Binding a hydrophobic patch on a cupredoxin domain

The binder covers a largely hydrophobic surface on a cupredoxin domain-containing protein from Sphingomonadaceae. A loop running into a short helix presents phenylalanine and leucine side chains beside exposed backbone, and a neighboring loop adds another phenylalanine. The binder is a 67-residue protein with three helices. All structures and binding changes described here are computed, not measured in the lab.

Target sequence: MKHIAYLAVAVALIAPSAAQNPARVEIVLANFKFTPSAISLKAGQPVTLHFVNQGSGGHDFTAPEFFKAATMDTATRAKLGKKGRIDLSAGDSADVTLTPKVGNYKVKCGHFLHAGFGMTGTIIVS

Starting binder: QITREEVMATAEEFHRLLKRYPADSPEVLDALQRFRDAMDRLVRENPEMAPHARKVAAEVAELLASQ

Predicted complex (target, then binder):
């Protein structure tokens, strides 16, 4: 029996929220993929990115141009470091709250050969 | 059925040994062969992985050329 993999494109619904409740967008790292692999955000609107590593090994979310262009607090920027990435051990999660800037951005996992295996994505801020 | 995790474990072992030994050493050549065999098996069991395997092979070739 062949299993047809359903590609679920989760479009992040960024609704106007109460002033203290940014929209949340979940990004799952597992099976050498980002889910979703195409992330849509609204420029100038605060968002919390919730990263969850459901894989058995380490992964990261590397998007230096996206993070460089975004506005975020000092503690959040320090966690990203110079390479603009979120590192997650197996089973870990992290929240990143930021205000994104208009643009199209590339994402990859920076672990050895993970991007070659297809662990890549895009962020579209419009 | 071989998993991407099992293939990547062989890749990580190859990479680790390449940091310690010359690229033409028995340790590195053996690890590289195990990684290539695991990749070949992954593609045989998952033909849709063939474009990824070509990309990975090119990355490994570039790495070896830089040694």
């Amino acid at each position: 029996m062949k299993h047809i993999a359903y590609l679920a494109v989760a479009v992040a619904l960024i609704a106007p929220s109460a002033a203290q409740n940014p929209a949340r967008v979940e990004i799952v790292l597992a099976n050498f993929k980002f889910t979703p692999s195409a992330i849509s955000l609204k420029a100038g609107q605060p968002v919390t990115l919730h990263f969850v590593n459901q894989g058995s090994g380490g992964h990261d979310f590397t998007a230096p141009e996206f993070f460089k262009a975004a506005t975020m607090d000092t503690a959040t920027r320090a966690k990203l470091g110079k390479k603009g990435r979120i590192d997650l051990s197996a089973g870990d999660s992290a929240d990143v709250t930021l205000t994104p800037k208009v643009g199209n951005y590339k994402v990859k996992c920076g672990h050895f050969l993970h991007a070659g295996f297809g662990m890549t994505g895009t962020i579209i801020v419009s | 059925q071989i998993t991407r995790e099992e293939v990547m474990a062989t890749a990580e072992e190859f990479h680790r040994l390449l940091k310690r030994y010359p690229a033409d050493s028995p340790e590195v050549l053996d690890a590289l062969q195990r990684f290539r065999d695991a990749m070949d098996r992954l593609v045989r069991e998952n033909p849709e992985m063939a474009p990824h395997a070509r990309k990975v092979a090119a990355e490994v070739a570039e790495l070896l050329a830089s040694q």

Each step mutates the baseline, the best design up to that point.

1. Val56Thr is predicted to improve binding. In the binder's third helix, threonine rests against target Leu113, Gly116 and Phe117, as valine does. Binder Arg4 and Leu42 now reach Phe117, and binder Glu59 gains a hydrogen bond to the Gly116 backbone. Threonine keeps valine's branched shape while adding a hydroxyl, which may suit a site bordered by exposed backbone. The mutation enters the baseline.

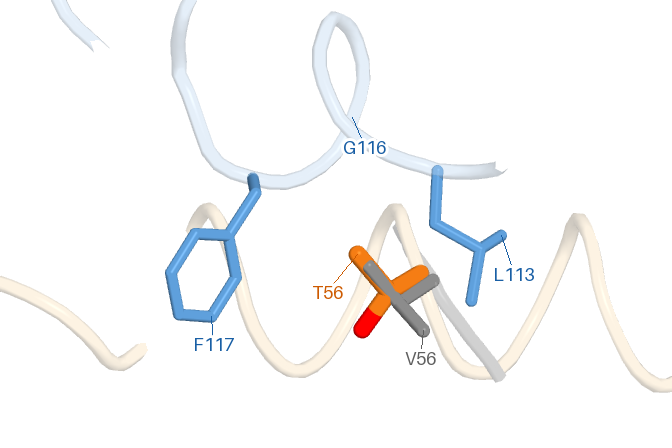
Val56Thr beside target Leu113, Gly116 and Phe117, with the old side chain gray, the new one orange and target residues blue. In every panel, a dashed line is a polar contact in that particular model; some don't hold up in repeat predictions, and the text doesn't count them.

2. Glu5Tyr+Lys55Glu gives a poorer predicted binder. In the first helix, Glu5 touches target Phe32 and hydrogen-bonds to target Ser56. Tyrosine gives up that bond for one to the target's Asn31 backbone and lies against Asn31 and Phe32. Binder residue 55 stays on Gly116 despite its reversed charge, while binder Leu42 leaves Phe117. Either mutation could be responsible, and neither is kept.

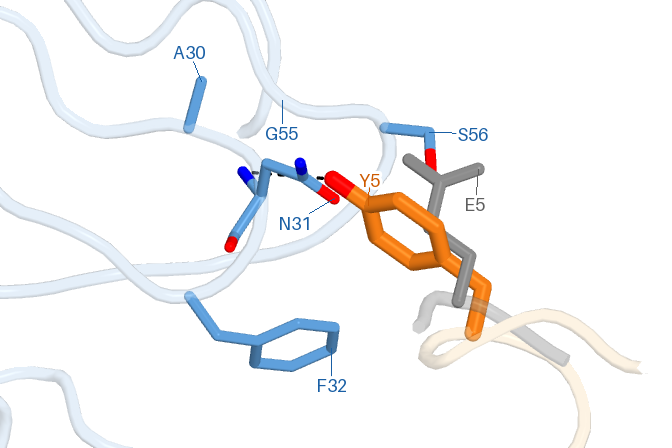
Glu5Tyr with target Asn31, Phe32 and Ser56.

3. Thr56Ser+Glu59Gln is expected to hurt. Serine lacks threonine's methyl group and only grazes target Leu113, Gly116 and Phe117. Gln59 still meets Leu113 but loses glutamate's hydrogen bond to the Gly116 backbone. Both losses in the third helix plausibly contribute, and the baseline stands.

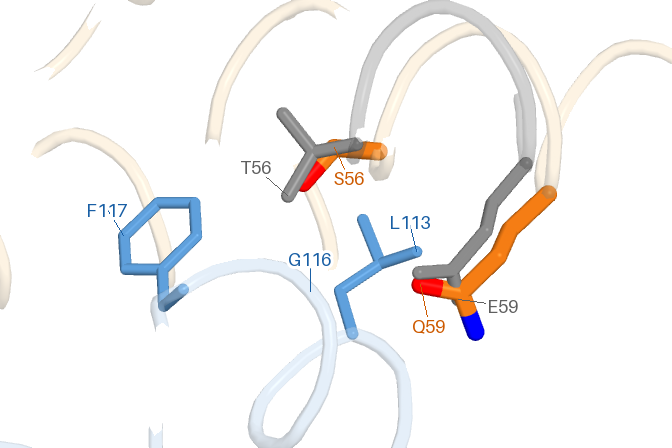
Thr56Ser+Glu59Gln near target Leu113, Gly116 and Phe117.

4. Met39Pro+Glu59Asp is predicted to impair binding severely, and no reliable bound arrangement emerges. In the baseline, Met39 of the second helix lies on target Phe117, while Glu59 touches Leu113 and bonds to Gly116. Proline may distort the helix, and aspartate may be too short to make the bond. The pair is discarded.

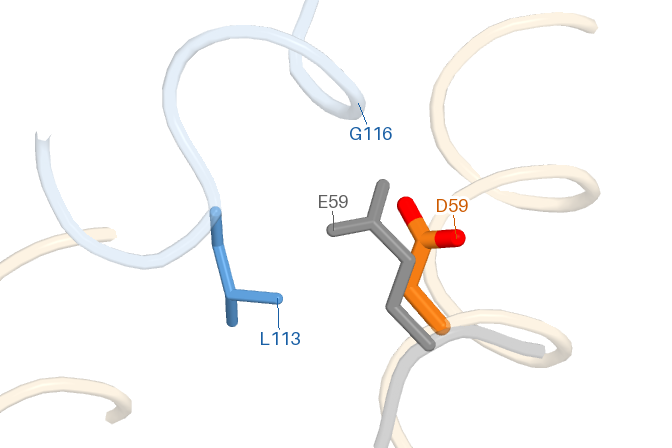
Glu59Asp laid onto the earlier design's pose, with target Leu113 and Gly116.

5. Arg4Phe+Leu42Phe is expected to reduce affinity sharply. Phe4 retains arginine's contacts with target Phe32 and Phe117, but Phe42, in the second helix, makes no lasting contact where leucine touches Phe117. Binder Glu5, Met49 and His52 also lose their contacts with Phe32, Phe117 and Gly118, respectively. The added rings may disturb the fit around Phe117, and both are dropped.

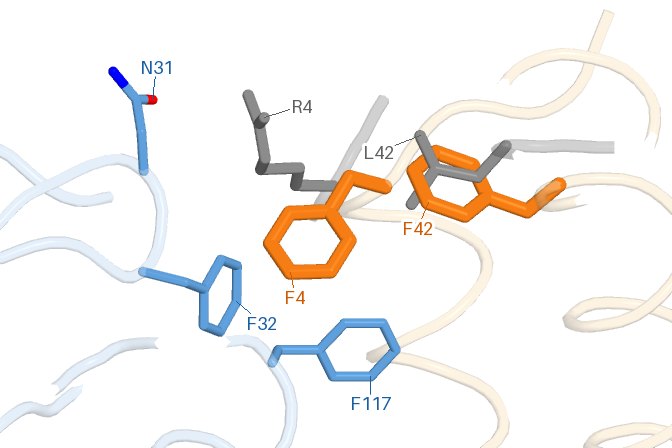
Arg4Phe+Leu42Phe with target Asn31, Phe32 and Phe117.

6. Glu5Gln+Leu63Phe is a better predicted binder. Neutral Gln5 preserves the hydrogen bond to target Ser56 but no longer rests on Phe32. Late in the third helix, Phe63 takes over leucine's contact with target Phe112, possibly offering a broader, aromatic partner. Binder Thr56 trades its packing against Gly116 and Phe117 for hydrogen bonds to their backbone, and binder Glu59 comes off Leu113. The gain cannot be assigned to either mutation alone, and both join Val56Thr in the baseline.

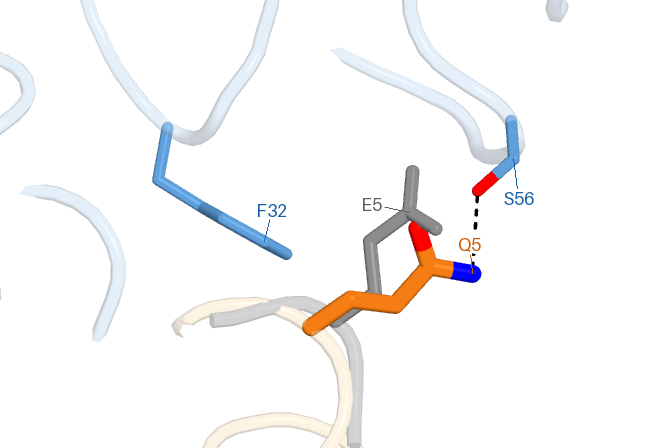
Glu5Gln beside target Phe32 and Ser56.

7. Gln5Tyr+Met39Trp is expected to hurt badly, leaving the binder's placement uncertain. It replaces the glutamine bonded to target Ser56 and the flexible methionine against target Phe117 with large, rigid rings. Crowding is a plausible cause, though without a dependable structure it cannot be located. The baseline is unchanged.

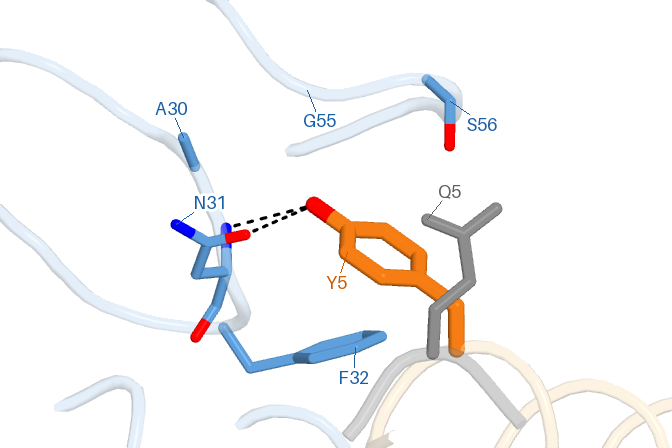
Gln5Tyr with target Asn31, Phe32 and Ser56.

8. Met8Glu is predicted to impair binding greatly, with no convincing complex. From the first helix, Met8 reaches among target Phe32, Leu113 and Phe117. Glutamate would put a charge between these hydrophobic side chains, probably shedding water with little compensation. Methionine stays.

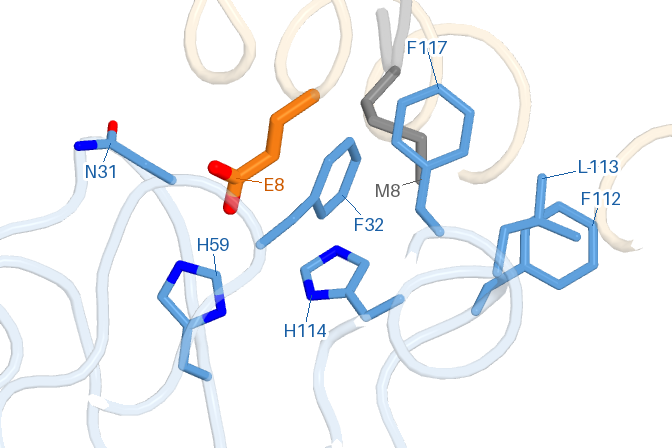
Met8Glu among target Phe32, Leu113, His114 and Phe117.

9. Met8Leu+Met39Ile is a far poorer predicted binder, and it too lacks a well-defined position on the target. Both replacements are hydrophobic, so that property alone seems insufficient. Branched chains may fail to follow the paths of the slender methionines, Met8 toward target Phe32, Leu113 and Phe117, and Met39 toward Phe117. Their separate effects are unknown, and neither is adopted.

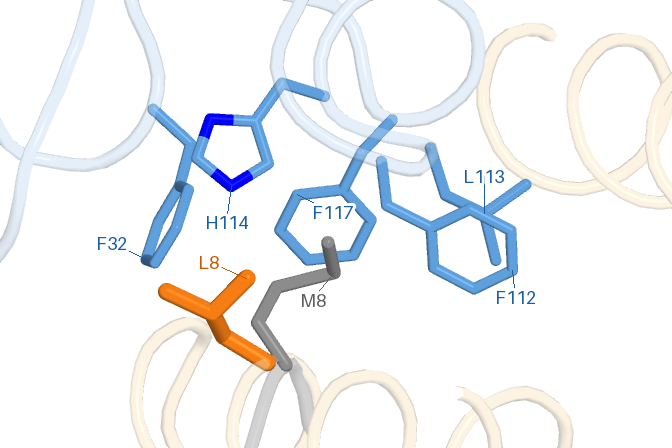
Met8Leu laid onto the earlier design's pose, with target Phe32, Leu113 and Phe117.

10. Arg4Ile is expected to reduce affinity markedly. Isoleucine, early in the first helix, still touches target Phe32 and Phe117 and removes a positive charge near target Lys33, but it does not reach Asn31. Binder Leu42 loses Phe117, His52 exchanges its Gly118 contact for a bond to the Gly116 backbone, and Thr56 loses its bond to Phe117. Arginine's length may help seat the binder, outweighing any repulsion, and it is retained.

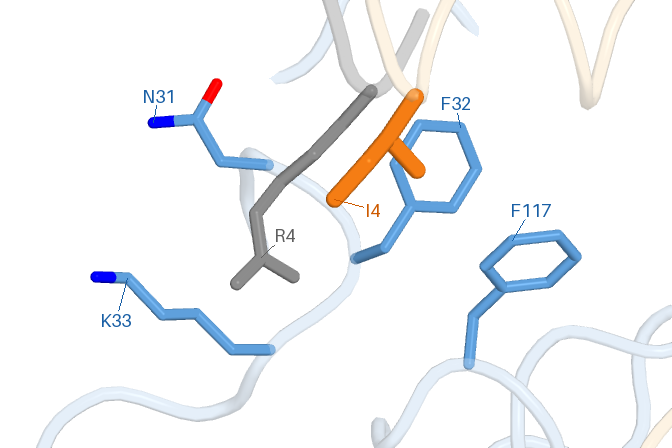
Arg4Ile with target Asn31, Phe32, Lys33 and Phe117.

11. Glu59Arg is predicted to impair binding substantially. The hydrogen bond to the target's Gly116 backbone disappears, arginine only brushes Leu113, and binder Arg4 slips off Asn31. A carboxylate can accept a hydrogen bond from a backbone amide, whereas arginine's side chain is a donor, which may explain the loss. The mutation is set aside.

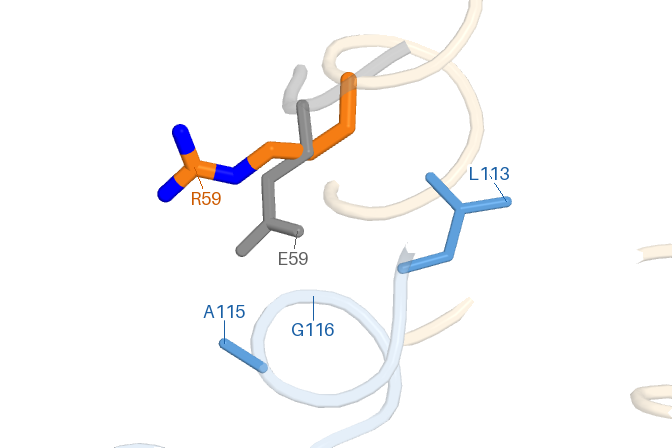
Glu59Arg near target Leu113, Ala115 and Gly116.

12. Thr56Leu+Glu59Asp yields a much poorer predicted binder. Leucine contacts target Leu113, Gly116 and Phe117 but has no hydroxyl to make threonine's backbone bonds. Aspartate keeps the negative charge yet scarcely reaches Gly116 and forms no bond to it. Binder Arg4, Val7 and His52 lose contacts as well. Hydrophobic packing apparently cannot replace these polar attachments, and the baseline holds.

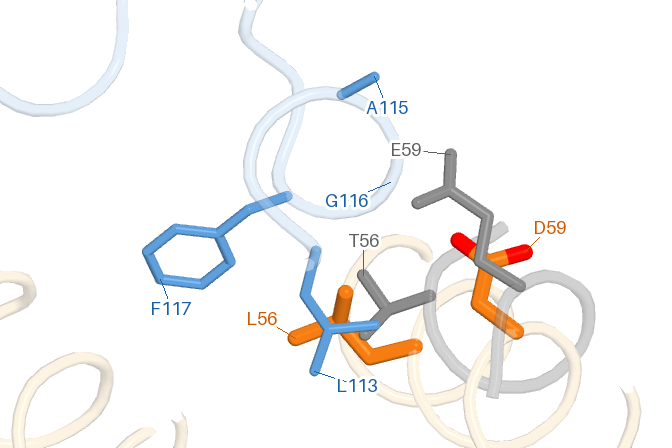
Thr56Leu+Glu59Asp with target Leu113, Ala115, Gly116 and Phe117.

13. Ala11Pro+Glu59Tyr is expected to hurt considerably, and no trustworthy binding mode is found. Binder Ala11 makes only glancing contact with target Phe112 and Leu113, but proline there could kink the helix carrying Arg4 and Met8. Tyrosine removes the carboxylate that bonds to Gly116. Either change could suffice, and neither is carried forward.

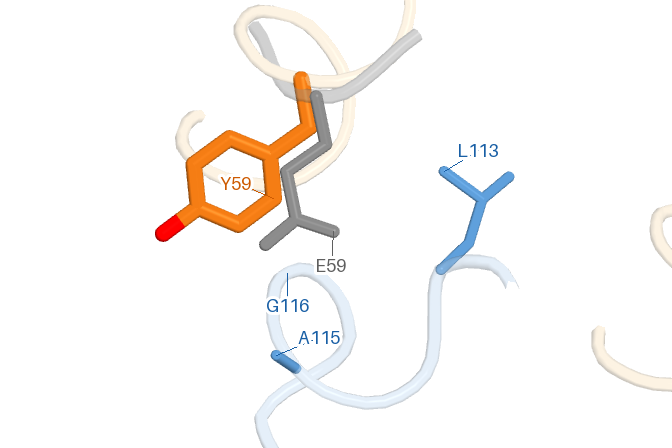
Glu59Tyr laid onto the earlier design's pose, with target Leu113, Ala115 and Gly116.

14. Glu59Lys is expected to reduce affinity steeply. Like arginine, lysine loses the bond to the target's Gly116 backbone and skims Leu113, and binder Arg4 again leaves Asn31. The matching results suggest that a long, positive side chain cannot stand in for this hydrogen-bond acceptor. Glutamate remains.

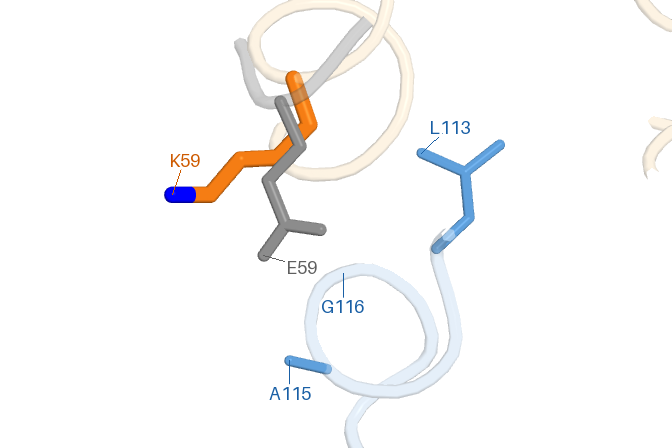
Glu59Lys near target Leu113, Ala115 and Gly116.

15. Thr56Leu+Glu59Arg is a far poorer predicted binder, with no credible docked structure. It removes both the hydroxyl and the carboxylate that hold the third helix to the backbone of target Gly116 and Phe117. Glu59Arg is already costly alone, so leucine's share is unclear. The pair is rejected.

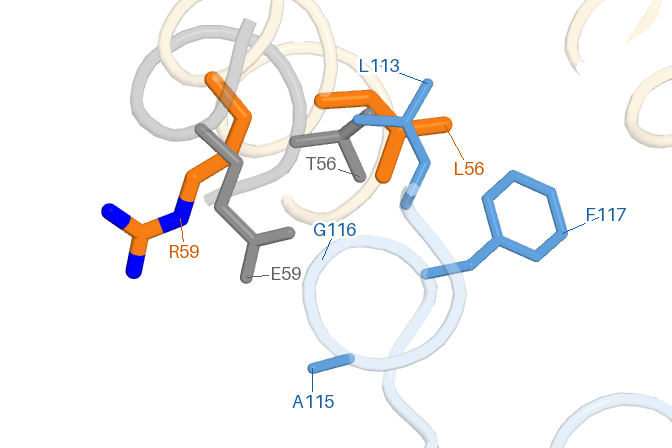
Thr56Leu+Glu59Arg with target Leu113, Ala115, Gly116 and Phe117.

16. Thr56Tyr is predicted to impair binding heavily, and the binder's position is unresolved. Threonine fits against target Leu113 with its hydroxyl close to the Gly116 and Phe117 backbone. Tyrosine carries its hydroxyl much farther out, on a ring that is probably too large for this space. Threonine is kept.

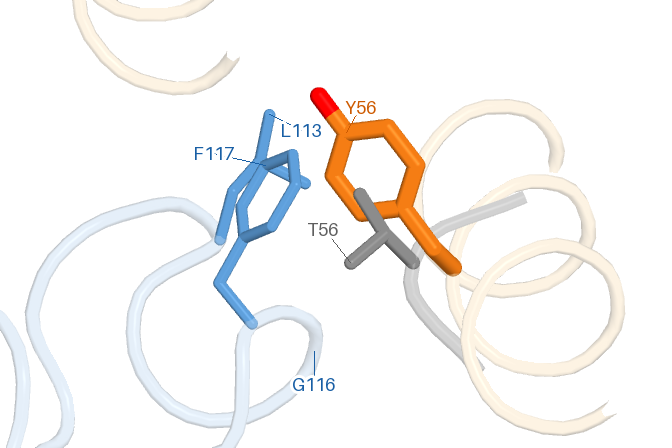
Thr56Tyr with target Leu113, Gly116 and Phe117.

The best design overall comes from step 6 and carries Glu5Gln+Val56Thr+Leu63Phe. It is a better predicted binder than the starting design, and its interface is modelled with confidence.

Final binder: QITRQEVMATAEEFHRLLKRYPADSPEVLDALQRFRDAMDRLVRENPEMAPHARKTAAEVAEFLASQ

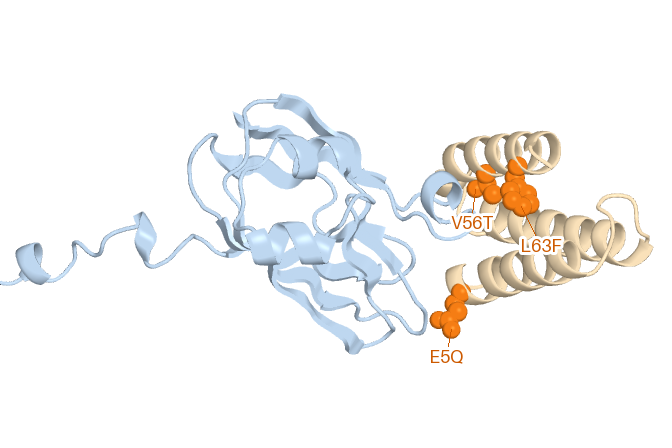
The whole final complex, with the target pale blue, the binder pale orange and the side chains that differ from the start as orange spheres.

The predictions favor a binder that fits closely around the target's exposed hydrophobic side chains while hydrogen-bonding to the backbone beside them. Binder Met8 spans target Phe32, Leu113 and Phe117, and appears to need a flexible, uncharged chain. Binder Val7, Met39, Leu42, Met49 and His52 surround Phe117, Phe35 and Val60 cover Leu113, and Phe14, His15 and Phe63 meet Phe112.

Among the polar positions, the binder is favored by a compact, branched threonine at 56 and a full-length glutamate at 59, both bonded to target backbone. Long Arg4 is preferred despite the nearby target Lys33. Gln5, bonded to target Ser56, is supported only in combination with Phe63.

The clearest changes to avoid are a negative charge at binder position 8, a positive charge at 59, tyrosine at 56 and isoleucine at 4. Paired mutations also argue, less directly, against helix prolines, replacing the methionines with branched residues, and adding bulky rings around target Phe117.